# A nanobody meets gamma-glutamylcyclotransferase

Let's begin with a tyrosine. It sits in a helix between an arginine and a glutamate, offering a broad aromatic ring with opposite charges on either side. It belongs to our target, a gamma-glutamylcyclotransferase from Microbacteriaceae, and our binder is a nanobody. All the structures and binding outcomes we discuss come from computation, and none from measurement.

Here is the target: MLDQPGVDDDAARTTHDVFSFGTLRQGSVQQAIYGGPVPTVPDSLVGWRLTTVRITDPAVIAASGSDEHPGIERSGDPADRVDGGVLTLDDGGLAATDRYESVGYERTSVVLASGREAWIYVPRPGVDA

And here is the starting nanobody: QVQLVEYGGGSVQAGGYLRLSCVASGSVFSINIMGWYRQAPGKERELVASIFRDGSILYADSVKGRFTISRDNAKNTVYLQMNSLKPEDTAVYYCAAFNLNARGGEYWGQGTQVTVSS

Computed backbone of the complex, before any changes:
């Protein structure tokens, strides 16, 4: 068993795991956000399902041509599963991901099918879905 | 769906300049990043520059100080000013746009050729 005391004491090595079922897994997107590929491994979110979020702001609808956006929600049913990937990011990468996921979403912590704790992005309360 | 159309490619001598533009149309609300990529013959497509909706910018090291990306959100247009061009900048330049869509919000233009002769 390797034991490396002190590795976790280096605050400059703080990392964050982010689960994505979408475009964050794509190499071109990672280049645009992070400047290059980031460690990405498959995983799943159990008890959640994909949804469609309805937009009610007329200015947003007019600009987008759509009143519907993809989303994700807790279902409570362990048979529901969303497959995706986990990105391992530093502080700068997490900040860039917050920017990419844009206004109206917030990070929350979940435990994935693998047992890994990770961030996901969900609609804020009060954002018309 | 998003459609992207590039303009402004062509041939110039080394040390010259070009300005590319890319006009996005369609369901543009969900586009969070636009950018320019390039692909030289026999090479993989690489990022040149990207710009977030909030104006934050990222450049490839090879173009810093020579290229400038900018965005006109009212026109859904992104620009790439390319100064001090070198023969190694010769490539097909592609406009790209990315959104939040879980099913792959990755959109690409047709590409425009940039040729820099020595």
């Amino acid at each position: 068993m390797l034991d490396q005391p002190g590795v976790d004491d280096d605050a400059a090595r703080t990392t964050h795991d982010v689960f994505s079922f979408g475009t964050l897994r794509q190499g071109s997107v990672q280049q645009a956000i992070y400047g290059g590929p980031v460690p990405t491994v498959p995983d799943s979110l159990v008890g959640w399902r994909l949804t469609t979020v309805r937009i009610t702001d007329p200015a947003v609808i007019a600009a987008s041509g759509s009143d519907e956006h993809p989303g994700i929600e807790r279902s409570g049913d362990p048979a529901d599963r969303v497959d995706g990937g986990v990105l391992t990011l530093d502080d700068g990468g997490l900040a860039a991901t917050d920017r990419y996921e844009s206004v109206g979403y917030e990070r929350t912590s979940v435990v994935l099918a693998s047992g890994r704790e990770a961030w996901i992005y969900v609609p804020r309360p009060g954002v018309d879905a | 769906q998003v459609q992207l159309v590039e303009y402004g490619g062509g041939s110039v001598q080394a040390g010259g300049y070009l300005r590319l533009s890319c006009v996005a149309s369609g369901s543009v609300f969900s586009i969070n990043i636009m950018g320019w990529y390039r692909q030289a013959p026999g090479k993989e497509r690489e990022l040149v520059a990207s710009i977030f909706r909030d104006g934050s910018i990222l450049y490839a090291d090879s173009v810093k100080g020579r290229f400038t990306i900018s965005r006109d959100n009212a026109k859904n247009t992104v620009y790439l000013q390319m100064n001090s061009l070198k023969p190694e900048d010769t490539a097909v330049y592609y406009c790209a746009a990315f959104n939040l869509n879980a099913r792959g919000g990755e959109y690409w233009g047709q590409g425009t050729q940039v040729t820099v002769s020595s």

Numbering runs sequentially along each chain, without an antibody numbering scheme. Our tyrosine is the target's Tyr100, and at the outset the binder reaches it with Asn32 and Ile33 in CDR1, Phe52 in CDR2 and Asn99 in CDR3. The binder's framework also takes part, meeting the target helix around Ser28, Gln31 and Ala32.

Each mutant is built from the best design so far and compared with it. We'll call that design the reference, and the starting nanobody fills the role first.

## 1. Ser30 to Gln and Phe98 to Tyr

This pair of mutations, in CDR1 and CDR3 respectively, is predicted to diminish binding sharply. In the reference, the binder's Ser30 has no lasting contact, while its Phe98 lies against the target's Ser28, Val29 and Ala32. The mutant cannot be placed reliably on the target, so we have no new contacts to read. A hydroxyl may be awkward on that largely nonpolar patch, but we can't separate its effect from the glutamine's. We keep the starting design.

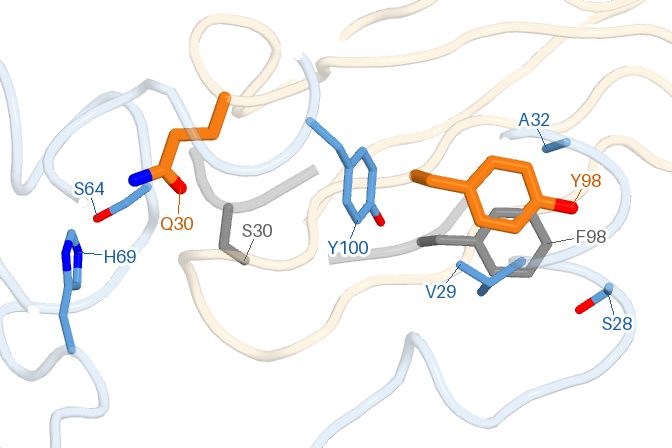
The binder's Ser30 to Gln and Phe98 to Tyr near target Ser28, Val29, Ala32 and Ser64, with old side chains in gray, new ones in orange and target residues in blue. Dashes in these pictures mark polar contacts in a single prediction; the discussion ignores those that don't recur across predictions.

## 2. Phe52 to His and Leu100 to Tyr

With these mutations in CDR2 and CDR3, the mutant is predicted to bind less well. The binder's Phe52 spans the target's Ile33, Arg99 and Tyr100. Histidine contacts only the arginine, whose backbone it hydrogen bonds. At binder position 100, leucine rests on the target's Glu101, whereas tyrosine reaches His69, Val103 and Tyr105.

Elsewhere, the binder's Ala102 meets target Pro70, and its Glu106 hydrogen bonds to target Ser28. These gains may not repay the lost nonpolar contact at position 52, though either mutation could be responsible. The reference stands.

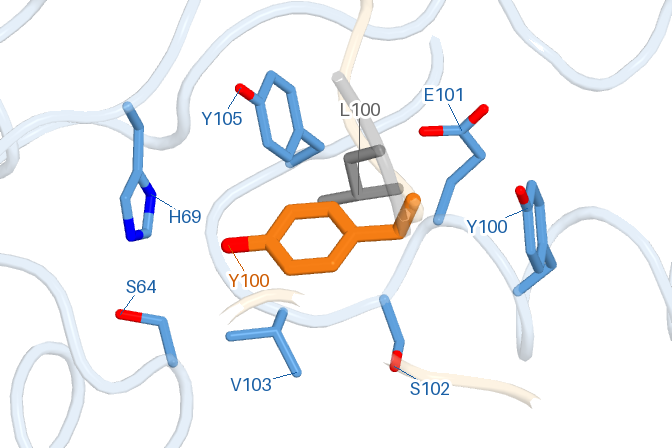
The binder's Leu100 to Tyr, with target residues including His69, Glu101, Val103 and Tyr105.

## 3. Asn99 to Arg and Ala102 to Ser

Together, these CDR3 mutations are predicted to boost binding. Watch the main chain here. The backbone of the binder's Asn99 hydrogen bonds to target Tyr100, and with arginine in place it bonds to Thr23. The binder's Ala102 leans on target Phe21, while serine joins Thr23 backbone to backbone.

Next door, the binder's Arg103 now lies against target Phe21 and bonds to its backbone, despite coming near the positive charge of target Arg25. The loop seems to settle into a better fit, though we can't credit either mutation alone. Both are carried forward in the new reference.

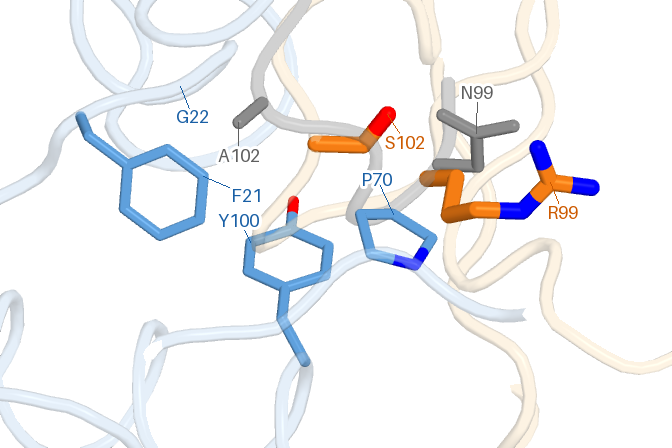
The binder's Asn99 to Arg and Ala102 to Ser, with target Phe21, Gly22, Pro70 and Tyr100.

## 4. Asn101 to Ser

A large drop in binding is predicted for this CDR3 mutation. The binder's asparagine hydrogen bonds to target Glu101 and sits against Tyr105. The shorter serine does neither and merely grazes Thr23.

The binder also loses the bond from its Arg99 to target Thr23, the bond from its Arg103 to the backbone of target Asp83, and the salt bridge between its Asp54 and the target's Arg99. Its Leu58 picks up target Tyr34 and Gly35, apparently to little avail. The amide's reach and hydrogen bonding probably help position the loop, and we keep it.

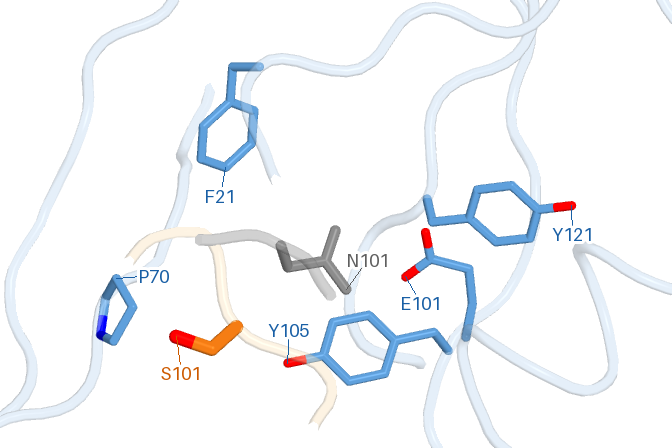
The binder's Asn101 to Ser, with target Phe21, Pro70, Glu101, Tyr105 and Tyr121.

## 5. Ser56 to Arg

Predicted binding is essentially unchanged by this CDR2 mutation. The binder's serine only brushes the target's Arg99. Arginine lies against it, adding contact but bringing two positive charges together, and the binder's Ile33 loses touch with target Ala32. These effects may cancel, or the position may simply matter little. The reference keeps its serine.

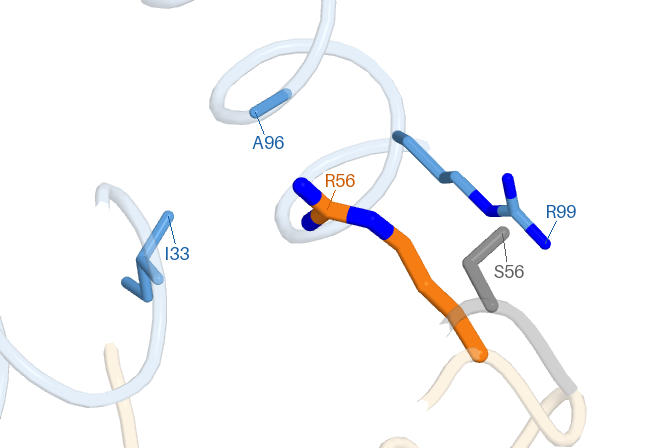
The binder's Ser56 to Arg, with target Ile33, Ala96 and Arg99.

## 6. Ser27 to Phe

Phenylalanine at this CDR1 position is predicted to diminish binding greatly. The binder's Ser27 bonds to the backbone of target Ser64 in the starting design, but has no persistent partner in the current reference. The new ring just skims target Gly65.

The losses appear over in CDR3, where the binder's Arg99 and Ser102 release target Thr23 and its Arg103 comes off Phe21. Perhaps the bulky ring shifts the whole nanobody, but the local contacts don't explain so large an effect. Serine stays.

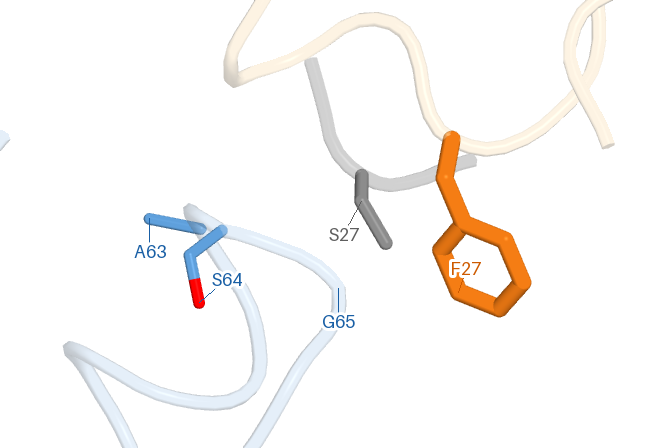
The binder's Ser27 to Phe, with target Ala63, Ser64 and Gly65.

## 7. Gly105 to Gln

This CDR3 mutant is predicted to bind far more weakly. Glycine and glutamine both make only glancing contact with target Thr23, so we have to look around them. The binder's Asn101 gains target Pro70, but its Arg99 loses Thr23, its Leu100 leaves target Tyr100, and its Asp54 salt bridge breaks.

Glycine takes up little room and allows backbone angles that other residues find costly. The loop may depend on either property. We leave the mutation behind.

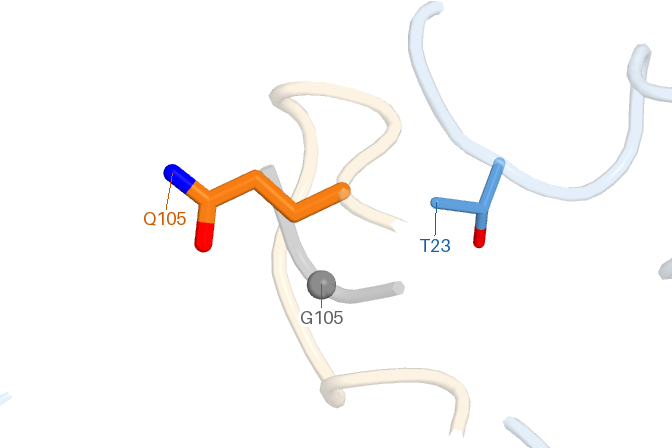
The binder's Gly105 to Gln beside target Thr23.

## 8. Gly105 to His

Histidine at this CDR3 position is predicted to diminish binding steeply. It forms no lasting contact, giving up even glycine's light touch on target Thr23. The binder's Asn32 finds the backbone of target Arg99, but its Ile33 loses target Ala32. As with glutamine, the binder's Arg99 lets go of Thr23 and its Leu100 lets go of target Tyr100.

Two different side chains disrupt the same contacts, which supports the idea that glycine shapes the loop. The reference is unchanged.

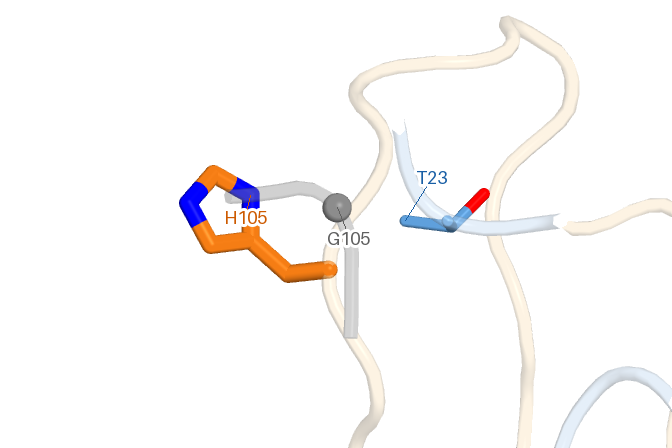
The binder's Gly105 to His beside target Thr23.

## 9. Ile33 to Thr

For this CDR1 mutation, the prediction is a severe loss of binding. The binder's isoleucine nestles among the target's Ala32, Ile33 and Tyr100. Threonine is also branched, but it is smaller and polar, and it only brushes the alanine and the tyrosine. The binder's Leu58 gains target Gly35, while the bond from its Arg99 to target Thr23 disappears. This hydrophobic patch appears to need a side chain that fills it, so we retain isoleucine.

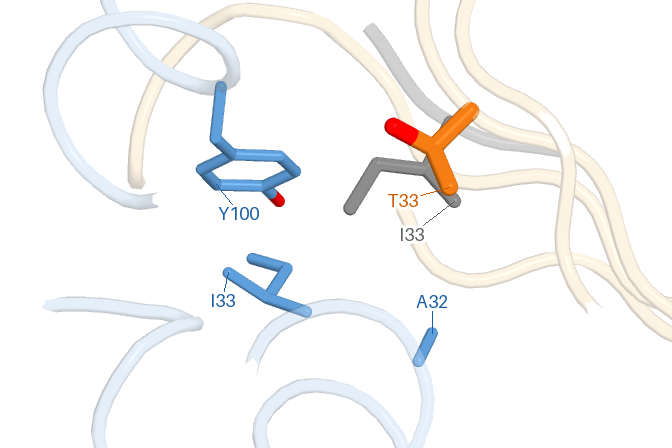
The binder's Ile33 to Thr, with target Ala32, Ile33 and Tyr100.

## 10. Phe29 to Leu and Ser56 to Tyr

Combining these CDR1 and CDR2 mutations is predicted to diminish binding. The binder's Phe29 rests on target Ser64, whereas leucine meets Val60. Tyrosine at binder position 56 lies against target Arg99, which serine hardly reaches, and the binder's Ile33 again loses target Ala32.

Arginine at position 56 makes similar contacts with no predicted penalty, so suspicion falls on the loss of the Phe29 ring. Tyrosine is never tested alone, however. Neither mutation is kept.

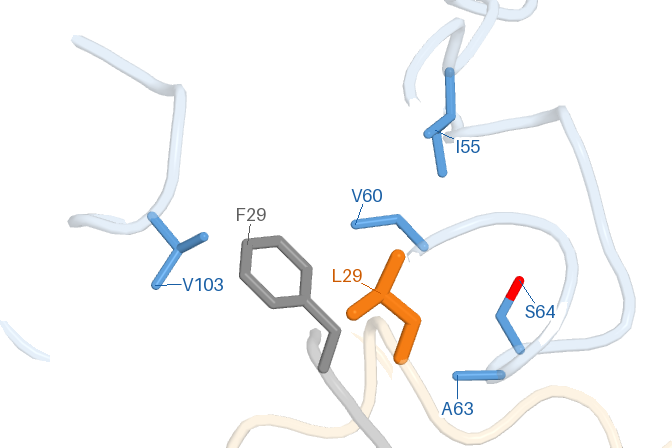
The binder's Phe29 to Leu, with target Ile55, Val60, Ala63, Ser64 and Val103.

## 11. Phe98 to Gly and Asn101 to Thr

Binding is predicted to fall a long way with this CDR3 pair. The binder gives up the ring that covers target Ser28, Val29 and Ala32, along with the amide that reaches Glu101 and Tyr105. No dependable arrangement of the complex emerges. Glycine could leave a gap, and threonine may fall short as serine does, but we can't divide the blame. We stay with the reference.

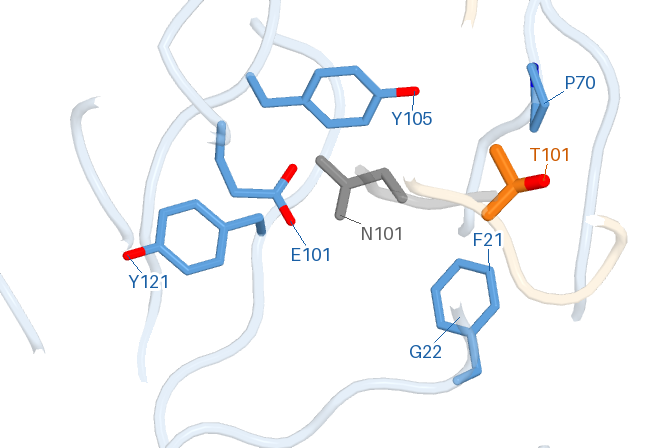
The binder's Asn101 to Thr, with target residues including Phe21, Glu101, Tyr105 and Tyr121.

## 12. Phe52 to Tyr and Arg53 to Gly

These neighbouring CDR2 mutations are predicted to weaken binding. The binder's new tyrosine keeps contact with target Ile33 and Tyr100 and bonds to the backbone of target Ala32 and Ile33, but it loses target Arg99. Glycine drops the binder's faint contact from Arg53 to target Val103.

As with histidine at position 52, added hydrogen bonding comes with narrower coverage. That may be a poor trade, although glycine could also loosen the loop. Both mutations are set aside.

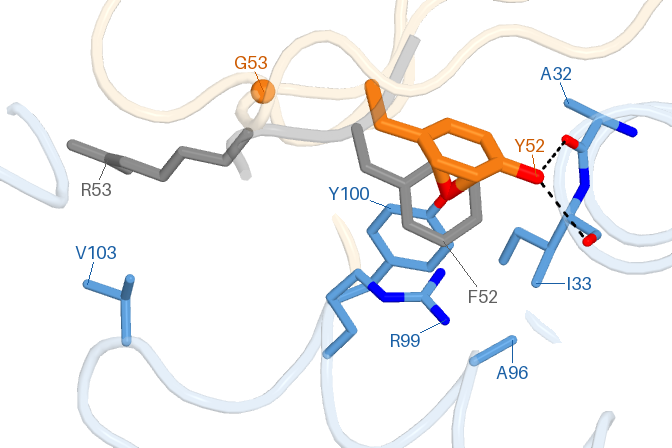
The binder's Phe52 to Tyr and Arg53 to Gly, with target residues including Ala32, Ile33, Arg99, Tyr100 and Val103.

## 13. Leu100 to Ser

This CDR3 mutation is predicted to boost binding substantially. The binder's leucine lies against the target's Tyr100 and Glu101. Serine keeps both contacts and adds hydrogen bonds, from its own backbone to the tyrosine, and to both the tyrosine's backbone and the glutamate.

CDR1 engages more closely too. The binder's Val28 touches target Ser64 and pairs with it backbone to backbone, and its Phe29 reaches target Ile55, although its framework Leu47 loses a backbone bond to target Gln31. A small hydroxyl seems to suit this polar spot, allowing a close approach that leucine, or the bulky tyrosine we saw earlier, may obstruct. This mutant becomes the reference.

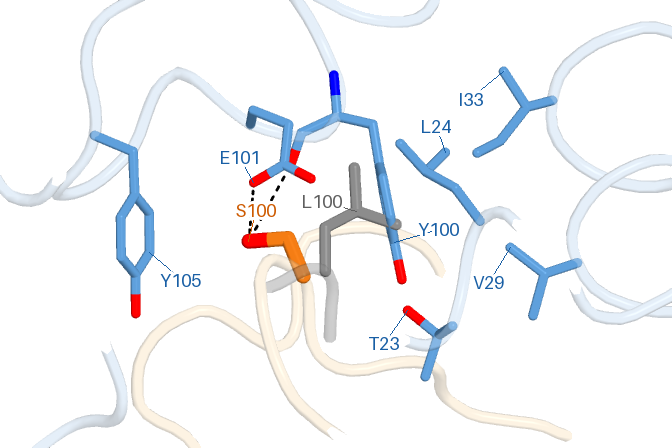
The binder's Leu100 to Ser, with target residues including Thr23, Tyr100, Glu101 and Tyr105.

## 14. Phe98 to Ile and Asn101 to Leu

Here a CDR3 pair is predicted to diminish binding heavily. The binder's Phe98 by now covers target Ser28, Val29, Ala32 and Tyr100, and isoleucine holds only the valine and tyrosine. Its Asn101 sits against target Phe21 and Tyr105 and bonds to the backbone of Tyr121. Leucine trades all that for contact and a main-chain bond with target Glu101.

The binder's Leu47 regains target Gln31 and its Leu58 meets target Ile33, but the new CDR1 contacts vanish. Leucine has roughly asparagine's size without its polar tip, so size alone may not suffice, though the missing ring could matter as much. The reference holds.

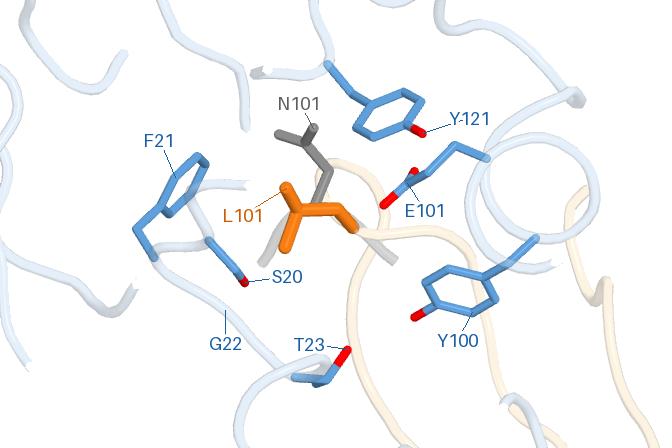
The binder's Asn101 to Leu, with target residues including Phe21, Thr23, Glu101 and Tyr121.

## 15. Ser30 to Asn and Asp54 to Glu

These mutations in CDR1 and CDR2 leave predicted binding about where it is. At binder position 30, either residue just skirts target Val103 and Tyr105. The binder's Asp54 touches target Arg99, without a salt bridge in this reference, and the longer glutamate forms one.

The binder's Phe29 gains target Pro70 and a backbone bond to Ser64 but loses Ile55, and its Tyr37 gains target Gln31. Meanwhile its Ser100 loses the bond to target Glu101, and its Asn101 leaves target Phe21. The gains and losses seem to balance, and we keep the reference.

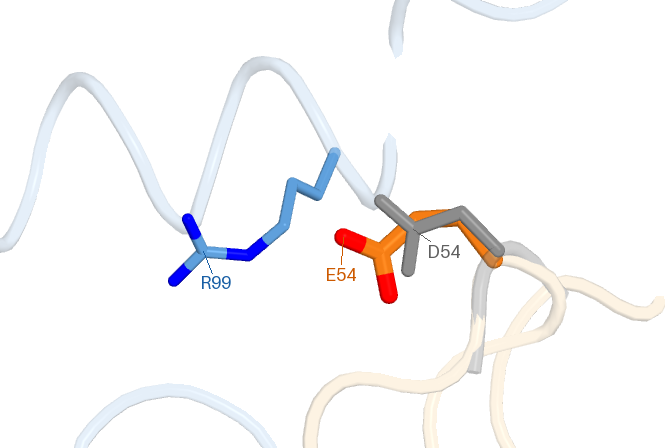
The binder's Asp54 to Glu beside target Arg99.

## What this target wants

The best design overall is mutant 13, which carries Asn99 to Arg, Leu100 to Ser and Ala102 to Ser. It is predicted to bind far better than the starting nanobody, with a confidently modelled interface.

Here is its sequence: QVQLVEYGGGSVQAGGYLRLSCVASGSVFSINIMGWYRQAPGKERELVASIFRDGSILYADSVKGRFTISRDNAKNTVYLQMNSLKPEDTAVYYCAAFRSNSRGGEYWGQGTQVTVSS

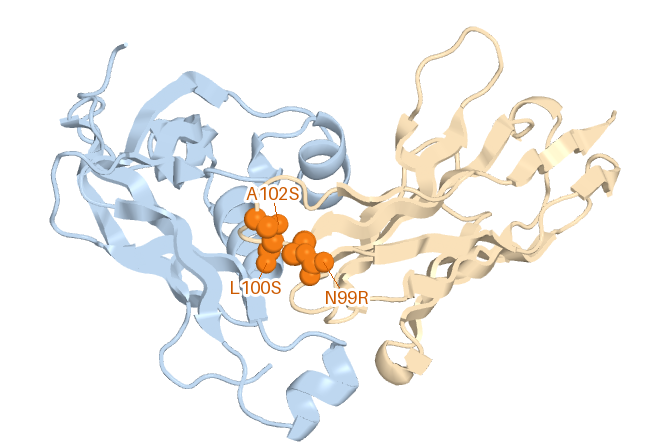
The whole final complex, with the target in pale blue, the binder in pale orange and the side chains that differ from the start as orange spheres.

So let's return to the target's Tyr100. Between it and the helix carrying Val29, Ala32 and Ile33, the predictions favor substantial nonpolar side chains on the binder. The evidence is clearest for isoleucine at 33. Phenylalanine looks preferable at 52 and 98, and at 29 on the target's Ser64 side, though these are only ever changed in pairs. The binder's Tyr37, Leu47, Ser50 and Trp108 support the helix contact and remain untested.

Toward the target's Phe21, Thr23 and Glu101, the predictions favor a CDR3 that fits closely and hydrogen bonds, often through the main chain. That means a small polar serine at binder position 100, the asparagine amide at 101, and the combination of Arg99 and Ser102, with Arg103 lying against target Phe21.

They disfavor bulk at binder positions 27 and 105, even though the serine and glycine there hardly touch the target, as well as a smaller polar residue at 33 or a shorter one at 101. Extra contact or a salt bridge with the target's Arg99 brings no clear predicted gain in these mutants. Above all, the predictions favor keeping the hydrophobic patch covered and CDR3 seated against the target's Thr23 and Tyr100.